Reading the interface of a minibinder for a Halomonas co-chaperone

The surface this binder covers is mostly helical, a band of leucines, alanines and other nonpolar side chains with charged residues along its margins. It belongs to an EscE/YscE/SsaE family type III secretion system needle protein co-chaperone from Halomonas.

Target sequence: MNNLNMAGEMSSHDPLLSESLEQRLVQAKLLLDDLERNSSSKDMGALSAARVEFALAARALADELIAQGQQGRERGD

Starting binder, 91 residues: SPADKEFLKILAASKKLFADYQDVIINMDSYSKETLIAKLESLKKNKKEIVSLLEKVDLEDEKNKKKARKLIIIHKLLIDEAKKTIKEKKA

Predicted complex (target, then binder):
């Protein structure tokens, strides 16, 4: 019934945060590829902004993975 | 396992590399082309270490194996983009 889950309403549990961040990185990569493919009409400002967003997305995902990998209580005890 | 503990150190190194890369990209006019090349080489080296841990079957924690695979993909994407950026950087 309420199996439609997606519409953006369901969705993101805390355990799924890393998948949300992965999607951000994928979208940033797609935008970069599009801007780089259109080299004859390159918008240098858009390209610069897309590179920054790509780097931010990669960093955000790494921060999440590290938060989950911290020593101490991470051993599952 | 000792390999799982080594992986945690590699996670921290990855975080630093990505933060350094972000800084270079945001402030690209303040950094030389050679600095960006050095970041590229560091990304390649760190990725190789993660691949080595996976190939040796040393990682026993399934969560760490999953993180390692994700980190390899992230490193690959950054490496590919850095190569393109380096080709376009004039100085």
């Amino acid at each position: 019934m309420n199996n439609l889950n997606m519409a953006g309403e369901m969705s993101s549990h805390d355990p799924l945060l890393s998948e949300s961040l992965e999607q951000r990185l994928v979208q940033a990569k797609l935008l970069l590829d599009d801007l780089e493919r259109n080299s004859s009409s390159k918008d240098m400002g858009a390209l610069s902004a897309a590179r920054v967003e790509f780097a931010l997305a990669a960093r955000a995902l790494a921060d999440e993975l590290i938060a989950q990998g911290q020593q101490g209580r991470e051993r599952g005890d | 396992s000792p390999a799982d503990k080594e992986f945690l150190k590699i996670l921290a190194a990855s975080k630093k590399l990505f933060a350094d890369y972000q800084d270079v990209i945001i402030n690209m006019d303040s950094y030389s082309k050679e600095t960006l090349i050095a970041k590229l080489e560091s990304l390649k080296k760190n990725k190789k270490e993660i691949v080595s841990l996976l190939e040796k079957v040393d990682l026993e924690d399934e969560k760490n194996k999953k993180k390692a695979r994700k980190l390899i993909i992230i490193h690959k994407l950054l490496i590919d983009e850095a190569k393109k950026t380096i080709k376009e950087k004039k100085a």

The binder meets this surface with two helices. Helix 1 runs along the target from R51 to G69, while helix 3 covers much of the same stretch and reaches across to target residues between E22 and E36. Each trial makes one substitution in the parent sequence, meaning the best design so far. All structures and outcomes here are computed rather than measured, so real binding may differ.

Q: Before L8H goes on an order sheet, is it predicted to hurt binding?

A: No, it is essentially neutral. The binder's L8, in helix 1, rests against target G69, and histidine does the same. Glycine has no side chain to fit around, which may be why either will do. The parent sequence stays.

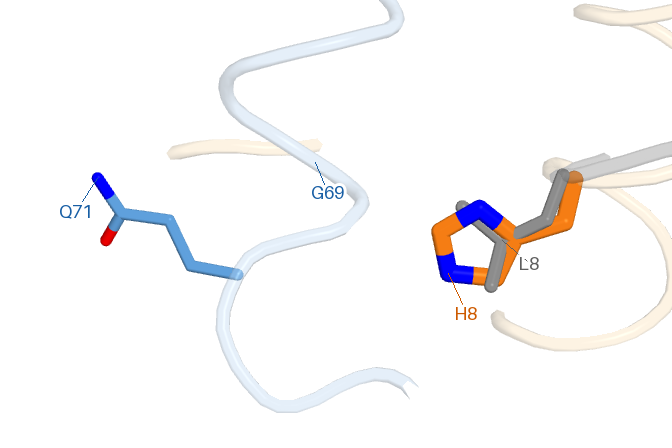
L8H beside target G69 and Q71, with the old side chain in gray, the new one in orange and target residues in blue. Throughout, dashed lines are the polar contacts of just the one model drawn; the text follows the consensus of the predictions, so the two can differ.

Q: How does K84N rate as a change to predicted binding?

A: Neutral, most likely. This helix 3 lysine forms salt bridges with target D33 and E36 but also sits near the positive target K29. Asparagine makes just a hydrogen bond to E36. Losing attraction and repulsion together may roughly balance, and K84 stays.

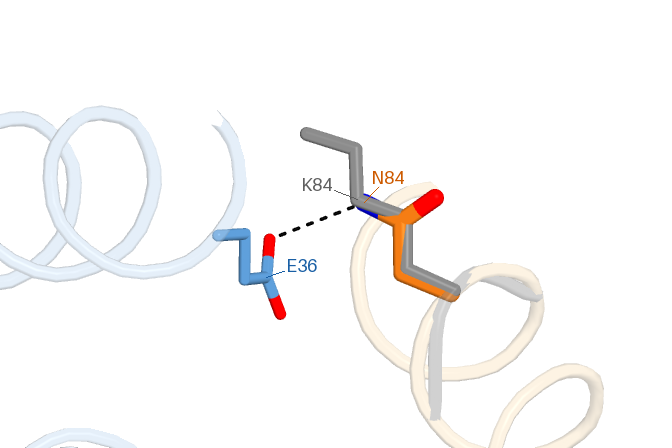
K84N near target E36, with the old binder laid onto the new pose.

Q: Which direction does modelled binding move with L78W?

A: Nowhere; it stays flat. Leucine in helix 3 lies against target F54 and A58, whereas the bulkier tryptophan only grazes F54. Helix 1 gains contacts with target G69, Q70 and R73, which may compensate. Leucine is retained.

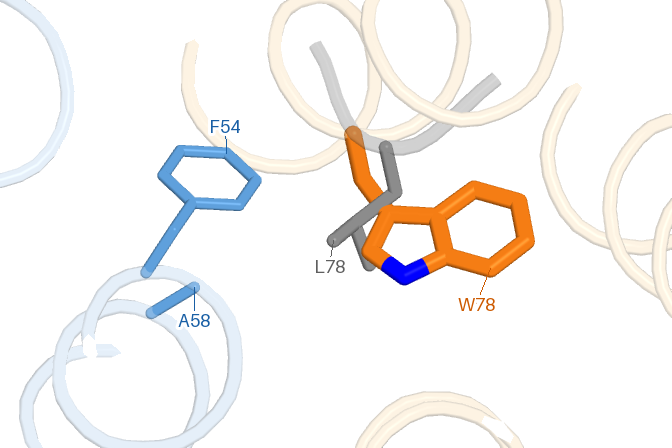
L78W with target F54 and A58.

Q: Is the K67S variant expected to bind worse than the parent sequence?

A: No, they're comparable. The helix 3 lysine leans on target L65 and Q68 and hydrogen bonds to the backbone of Q68, while serine hardly reaches L65. The lysine's contacts apparently bring little net benefit, but serine is no advance and is not kept.

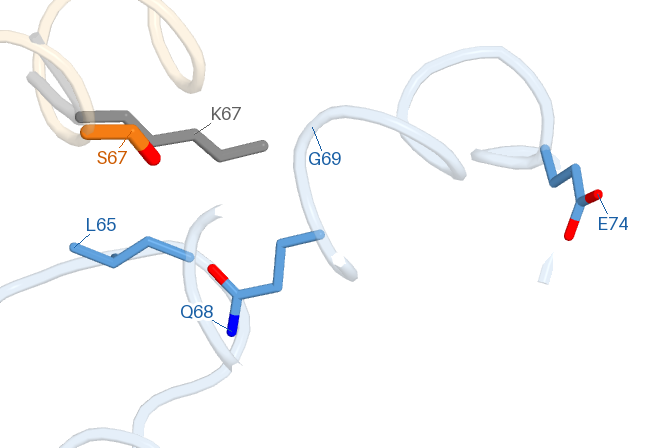
K67S with target L65, Q68, G69 and E74.

Q: Does E81K favor or disfavor binding in the prediction?

A: It disfavors binding. Both side chains at this helix 3 position touch target L32 and F54, but their charge partners swap. Glutamate pairs with target R51 and sits near the like charge of target E36; lysine pairs with E36 and sits near R51. Helix 1 also loses contacts with target A55, L56 and R59. The pairing with R51 seems the more valuable, and E81 stays.

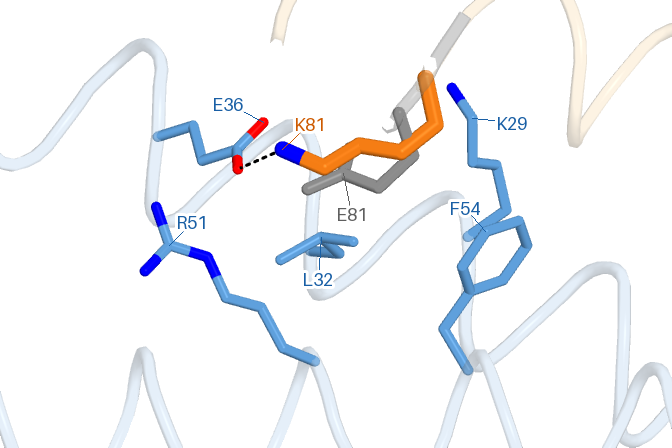
E81K among target K29, L32, E36, R51 and F54.

Q: Would ordering the binder with L77F be expected to cost any binding?

A: No, it is close to neutral. Phenylalanine keeps this helix 3 leucine's contacts with target L25, K29 and F54 and adds V26. Elsewhere, contacts form with target R51 and K29, while those of binder F18, Y21 and Q22 with target R59, A55 and L56 drop away. The site seems to have room for a ring without rewarding it, and L77 remains.

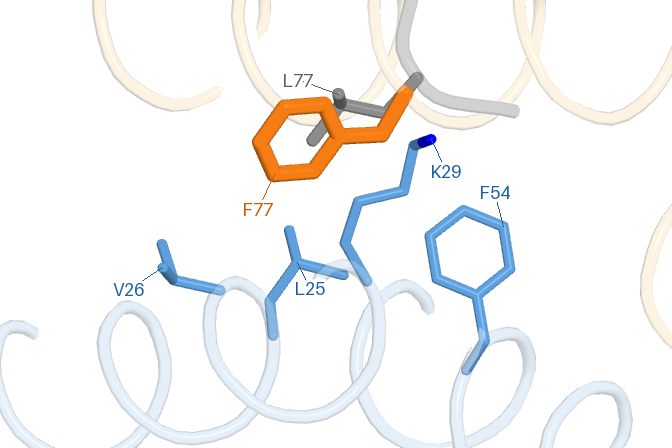
L77F with target L25, V26, K29 and F54.

Q: How does K70Q rate for computed binding?

A: Beneficial, most likely. The helix 3 lysine makes a salt bridge with target E22 and touches L65. Glutamine holds E22 through a hydrogen bond, adds another to the backbone of target S18, and lies against both L61 and L65. A neutral amide may suit this border between polar and nonpolar surface better than a full charge does.

Contacts also appear with target P15, R51 and F54. The helix 1 contacts lost with E81K are lost here too, so they are unlikely to explain that setback alone. K70Q joins the parent sequence.

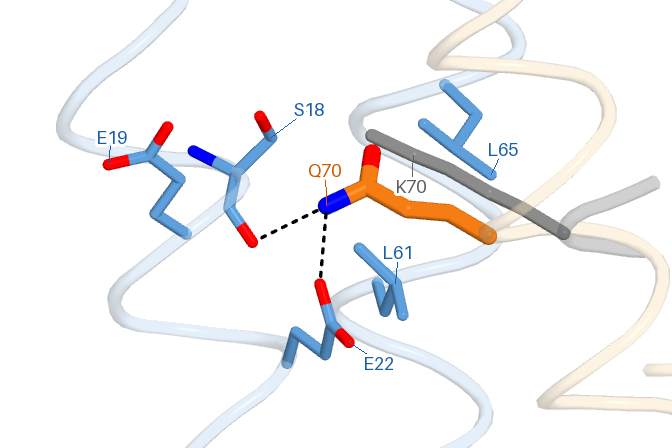
K70Q with target S18, E19, E22, L61 and L65.

Q: Which way does predicted binding go with E88H?

A: It stays level. In the new parent sequence, E88 of helix 3 only brushes target R51, and histidine finds no lasting partner. Binder K84 also loses its salt bridge to target E36, another sign that this pairing is dispensable. E88 is kept.

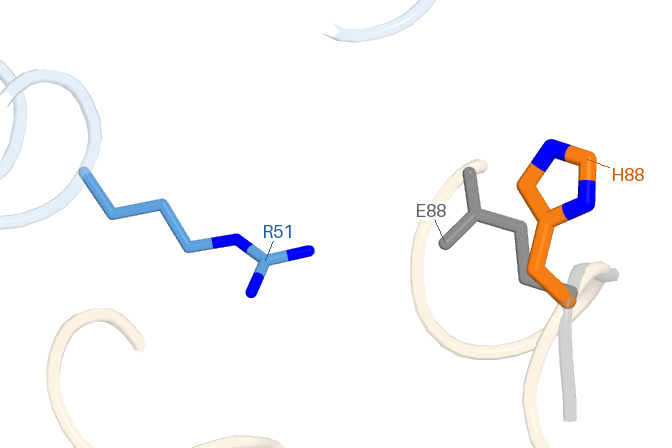
E88H near target R51.

Q: Is the K67I variant a worse binder than the parent sequence in the model?

A: No, it's better. Isoleucine touches target L65 and Q68, just as lysine does, but the binder shifts its pose. Binder L11, F18 and Y21 gain contacts with target G69, R59 and A55 respectively, while some other helix 1 contacts are lost.

Since serine here makes no difference in the earlier parent sequence, removing the charge is probably not enough. A nonpolar side chain beside target L65 is a likelier explanation, though its local effect cannot be separated from the shift. K67I is carried forward alongside K70Q.

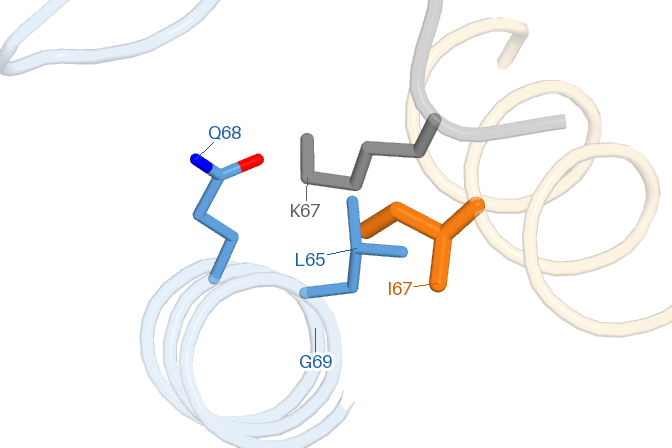
K67I with target L65, Q68 and G69.

Q: Before D4M is ordered, does the model say it harms binding?

A: No, it is essentially neutral. Aspartate, near the start of helix 1, scarcely meets target R73, and methionine settles against it. A contact this far out on the rim may be too exposed to add much. The parent sequence is unchanged.

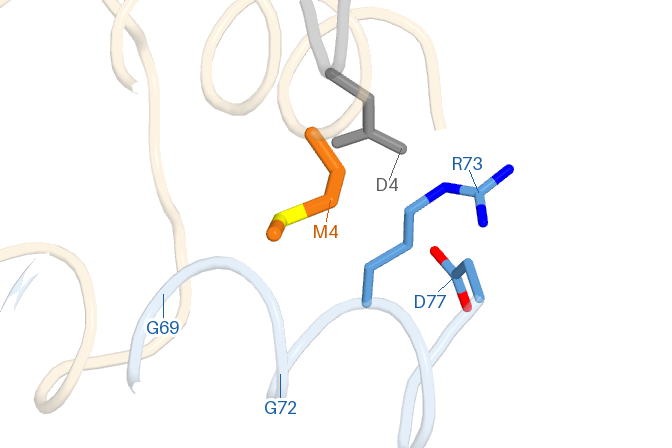
D4M with target G69, G72, R73 and D77.

Q: What rating does K66E get for expected binding?

A: Neutral, most likely. Neither lysine nor glutamate at this helix 3 position holds a steady contact with the target. Unlike the charge reversal at binder position 81, this one has no salt bridge to disturb, which probably explains the indifference. K66 stays.

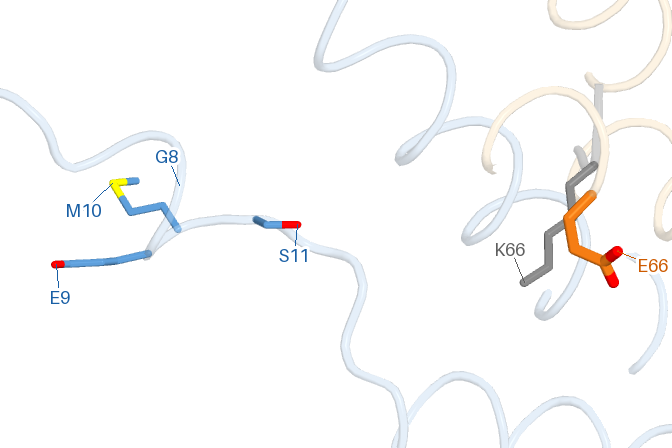
K66E with target G8, E9, M10 and S11.

Q: In which direction does I25M move computed binding?

A: Neither up nor down. The helix 1 isoleucine sits against target R51 and V52, and methionine reaches F54 and A55 instead. With contacts elsewhere also coming and going, this looks like an even exchange of packing, and I25 remains.

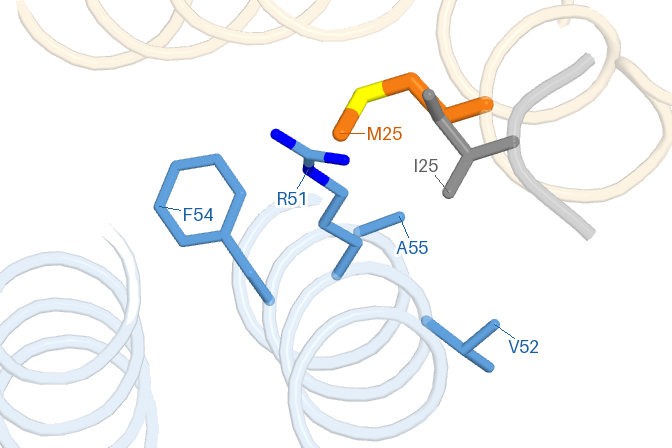
I25M with target R51, V52, F54 and A55.

Q: Is the L11I variant predicted to bind less well than the parent sequence?

A: Yes, it is worse. Leucine in helix 1 spans target I66 and G69, whereas isoleucine touches only I66. That small difference need not be the cause. Isoleucine branches right next to the backbone, which restricts how it can sit in a helix and may make for a poorer fit against I66. L11 stays.

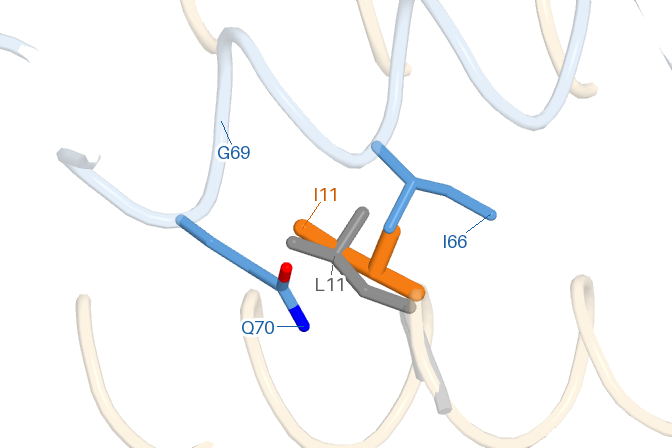
L11I with target I66, G69 and Q70.

Q: Does the model have L11F favoring or disfavoring binding?

A: It does neither. Phenylalanine also keeps target I66 and gives up G69, so losing G69 alone does not account for the isoleucine result. Like leucine, phenylalanine branches farther from the backbone, which supports shape as the explanation. Elsewhere, binder L71 gains target I66 and binder I67 loses target Q68. The substitution is not adopted.

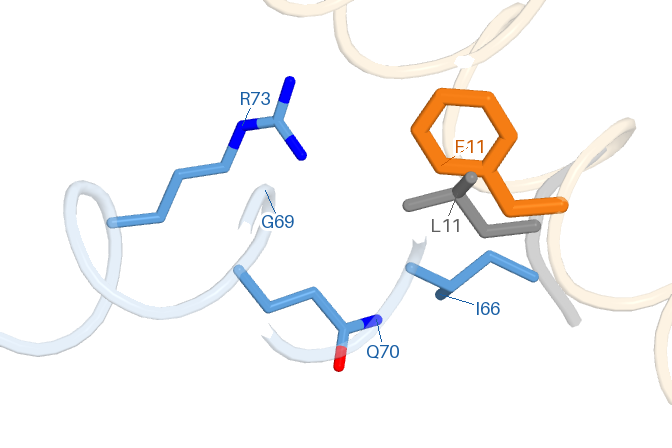
L11F with target I66, G69, Q70 and R73.

Q: If F18Y goes into an order, is binding expected to suffer?

A: No, it is about the same. Tyrosine preserves this helix 1 ring's contacts with target R59 and A62 and adds I66. Helix 3 gains some packing, but binder T85 loses its hydrogen bond to target R51 and binder I26 leaves target V52. Either ring appears to serve, and F18 is kept.

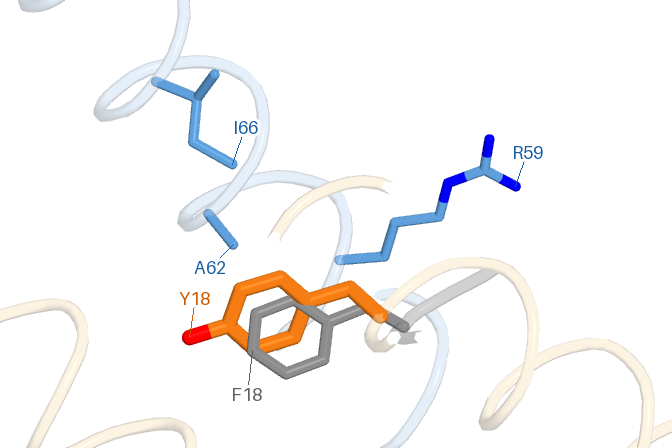
F18Y with target R59, A62 and I66.

Q: How should D23S be rated for modelled binding?

A: Probably neutral. Neither aspartate nor serine at this helix 1 position engages the target consistently. Nearby contacts rearrange much as they do with D4M, suggesting that helix 1 can settle in more than one similar way. The parent sequence keeps D23.

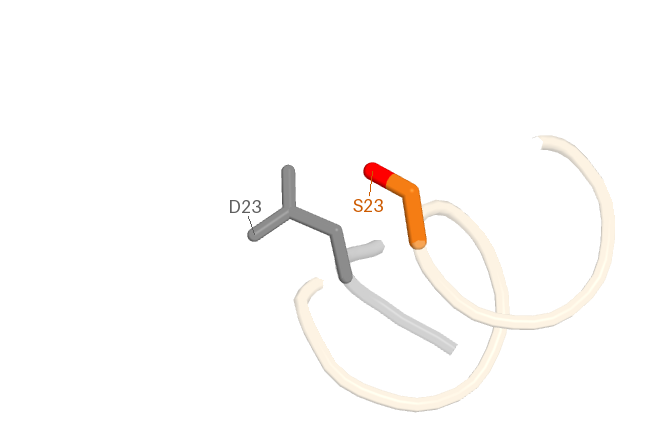
D23S, with no target residue close enough to be drawn.

Q: Where does predicted binding head with I25E?

A: Nowhere; it holds steady. Glutamate gives up the isoleucine's contacts with target R51 and V52 and touches A55, forming no salt bridge with the arginine. With both methionine and glutamate tolerated, binder position 25 seems undemanding. Isoleucine stays.

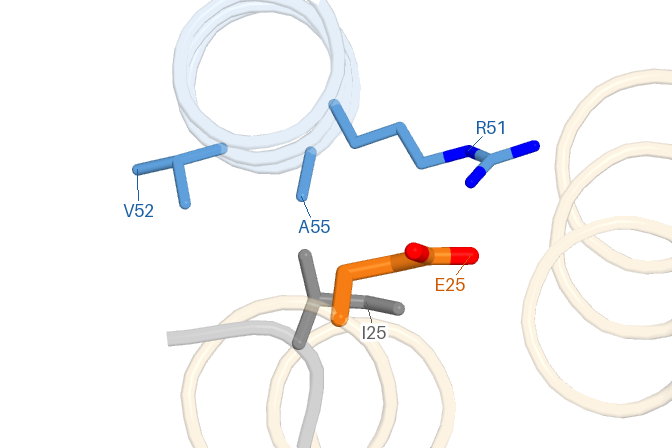
I25E with target R51, V52 and A55.

Q: Does the A19G variant fall behind the parent sequence in computed binding?

A: No, they're comparable. Alanine and glycine each make only glancing contact with target R59. Glycine generally makes a helix less stable, but no cost shows at this spot in helix 1. A19 is retained.

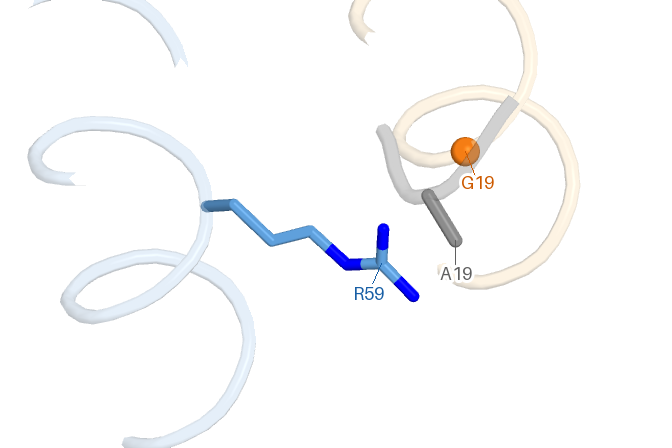
A19G near target R59.

The best design overall carries K70Q and K67I. It is predicted to bind far better than the starting design, and its interface is modelled with confidence.

Final sequence: SPADKEFLKILAASKKLFADYQDVIINMDSYSKETLIAKLESLKKNKKEIVSLLEKVDLEDEKNKKIARQLIIIHKLLIDEAKKTIKEKKA

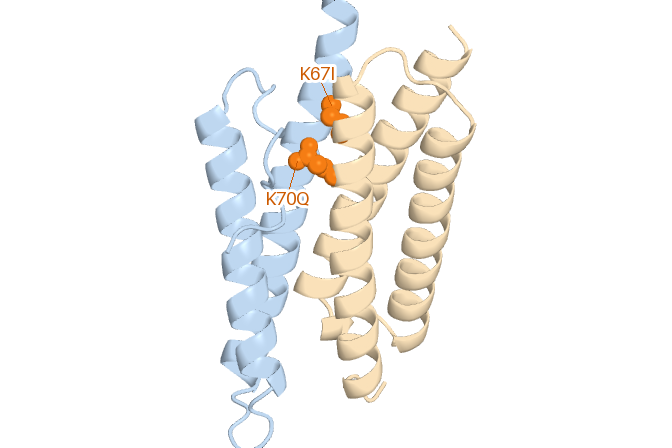
The whole final complex, with the target in pale blue, the binder in pale orange and the substituted side chains, I67 and Q70, as orange spheres.

So what does this target want from a binder? The predictions favor uncharged side chains on helix 3 around target L65: a nonpolar isoleucine at binder position 67, and at position 70 a glutamine that can touch that leucine while hydrogen bonding to target E22. Farther along, they favor glutamate at binder position 81, paired with target R51. On helix 1 they favor leucine at position 11 against target I66, with phenylalanine a comparable alternative.

Between these sites, binder F18, L71, I74 and L78 cover the target's nonpolar band around F54, A58, L61 and A62. Positions 18 and 78 accept the larger aromatic side chains tried, while 71 and 74 are untested. The substitutions to avoid, according to the predictions, are lysine at binder position 81 and isoleucine at position 11. Extra bulk at binder positions 77 and 78 brings no expected gain, nor do the changes tried around the rim, so a new contact alone is a poor reason to expect tighter binding.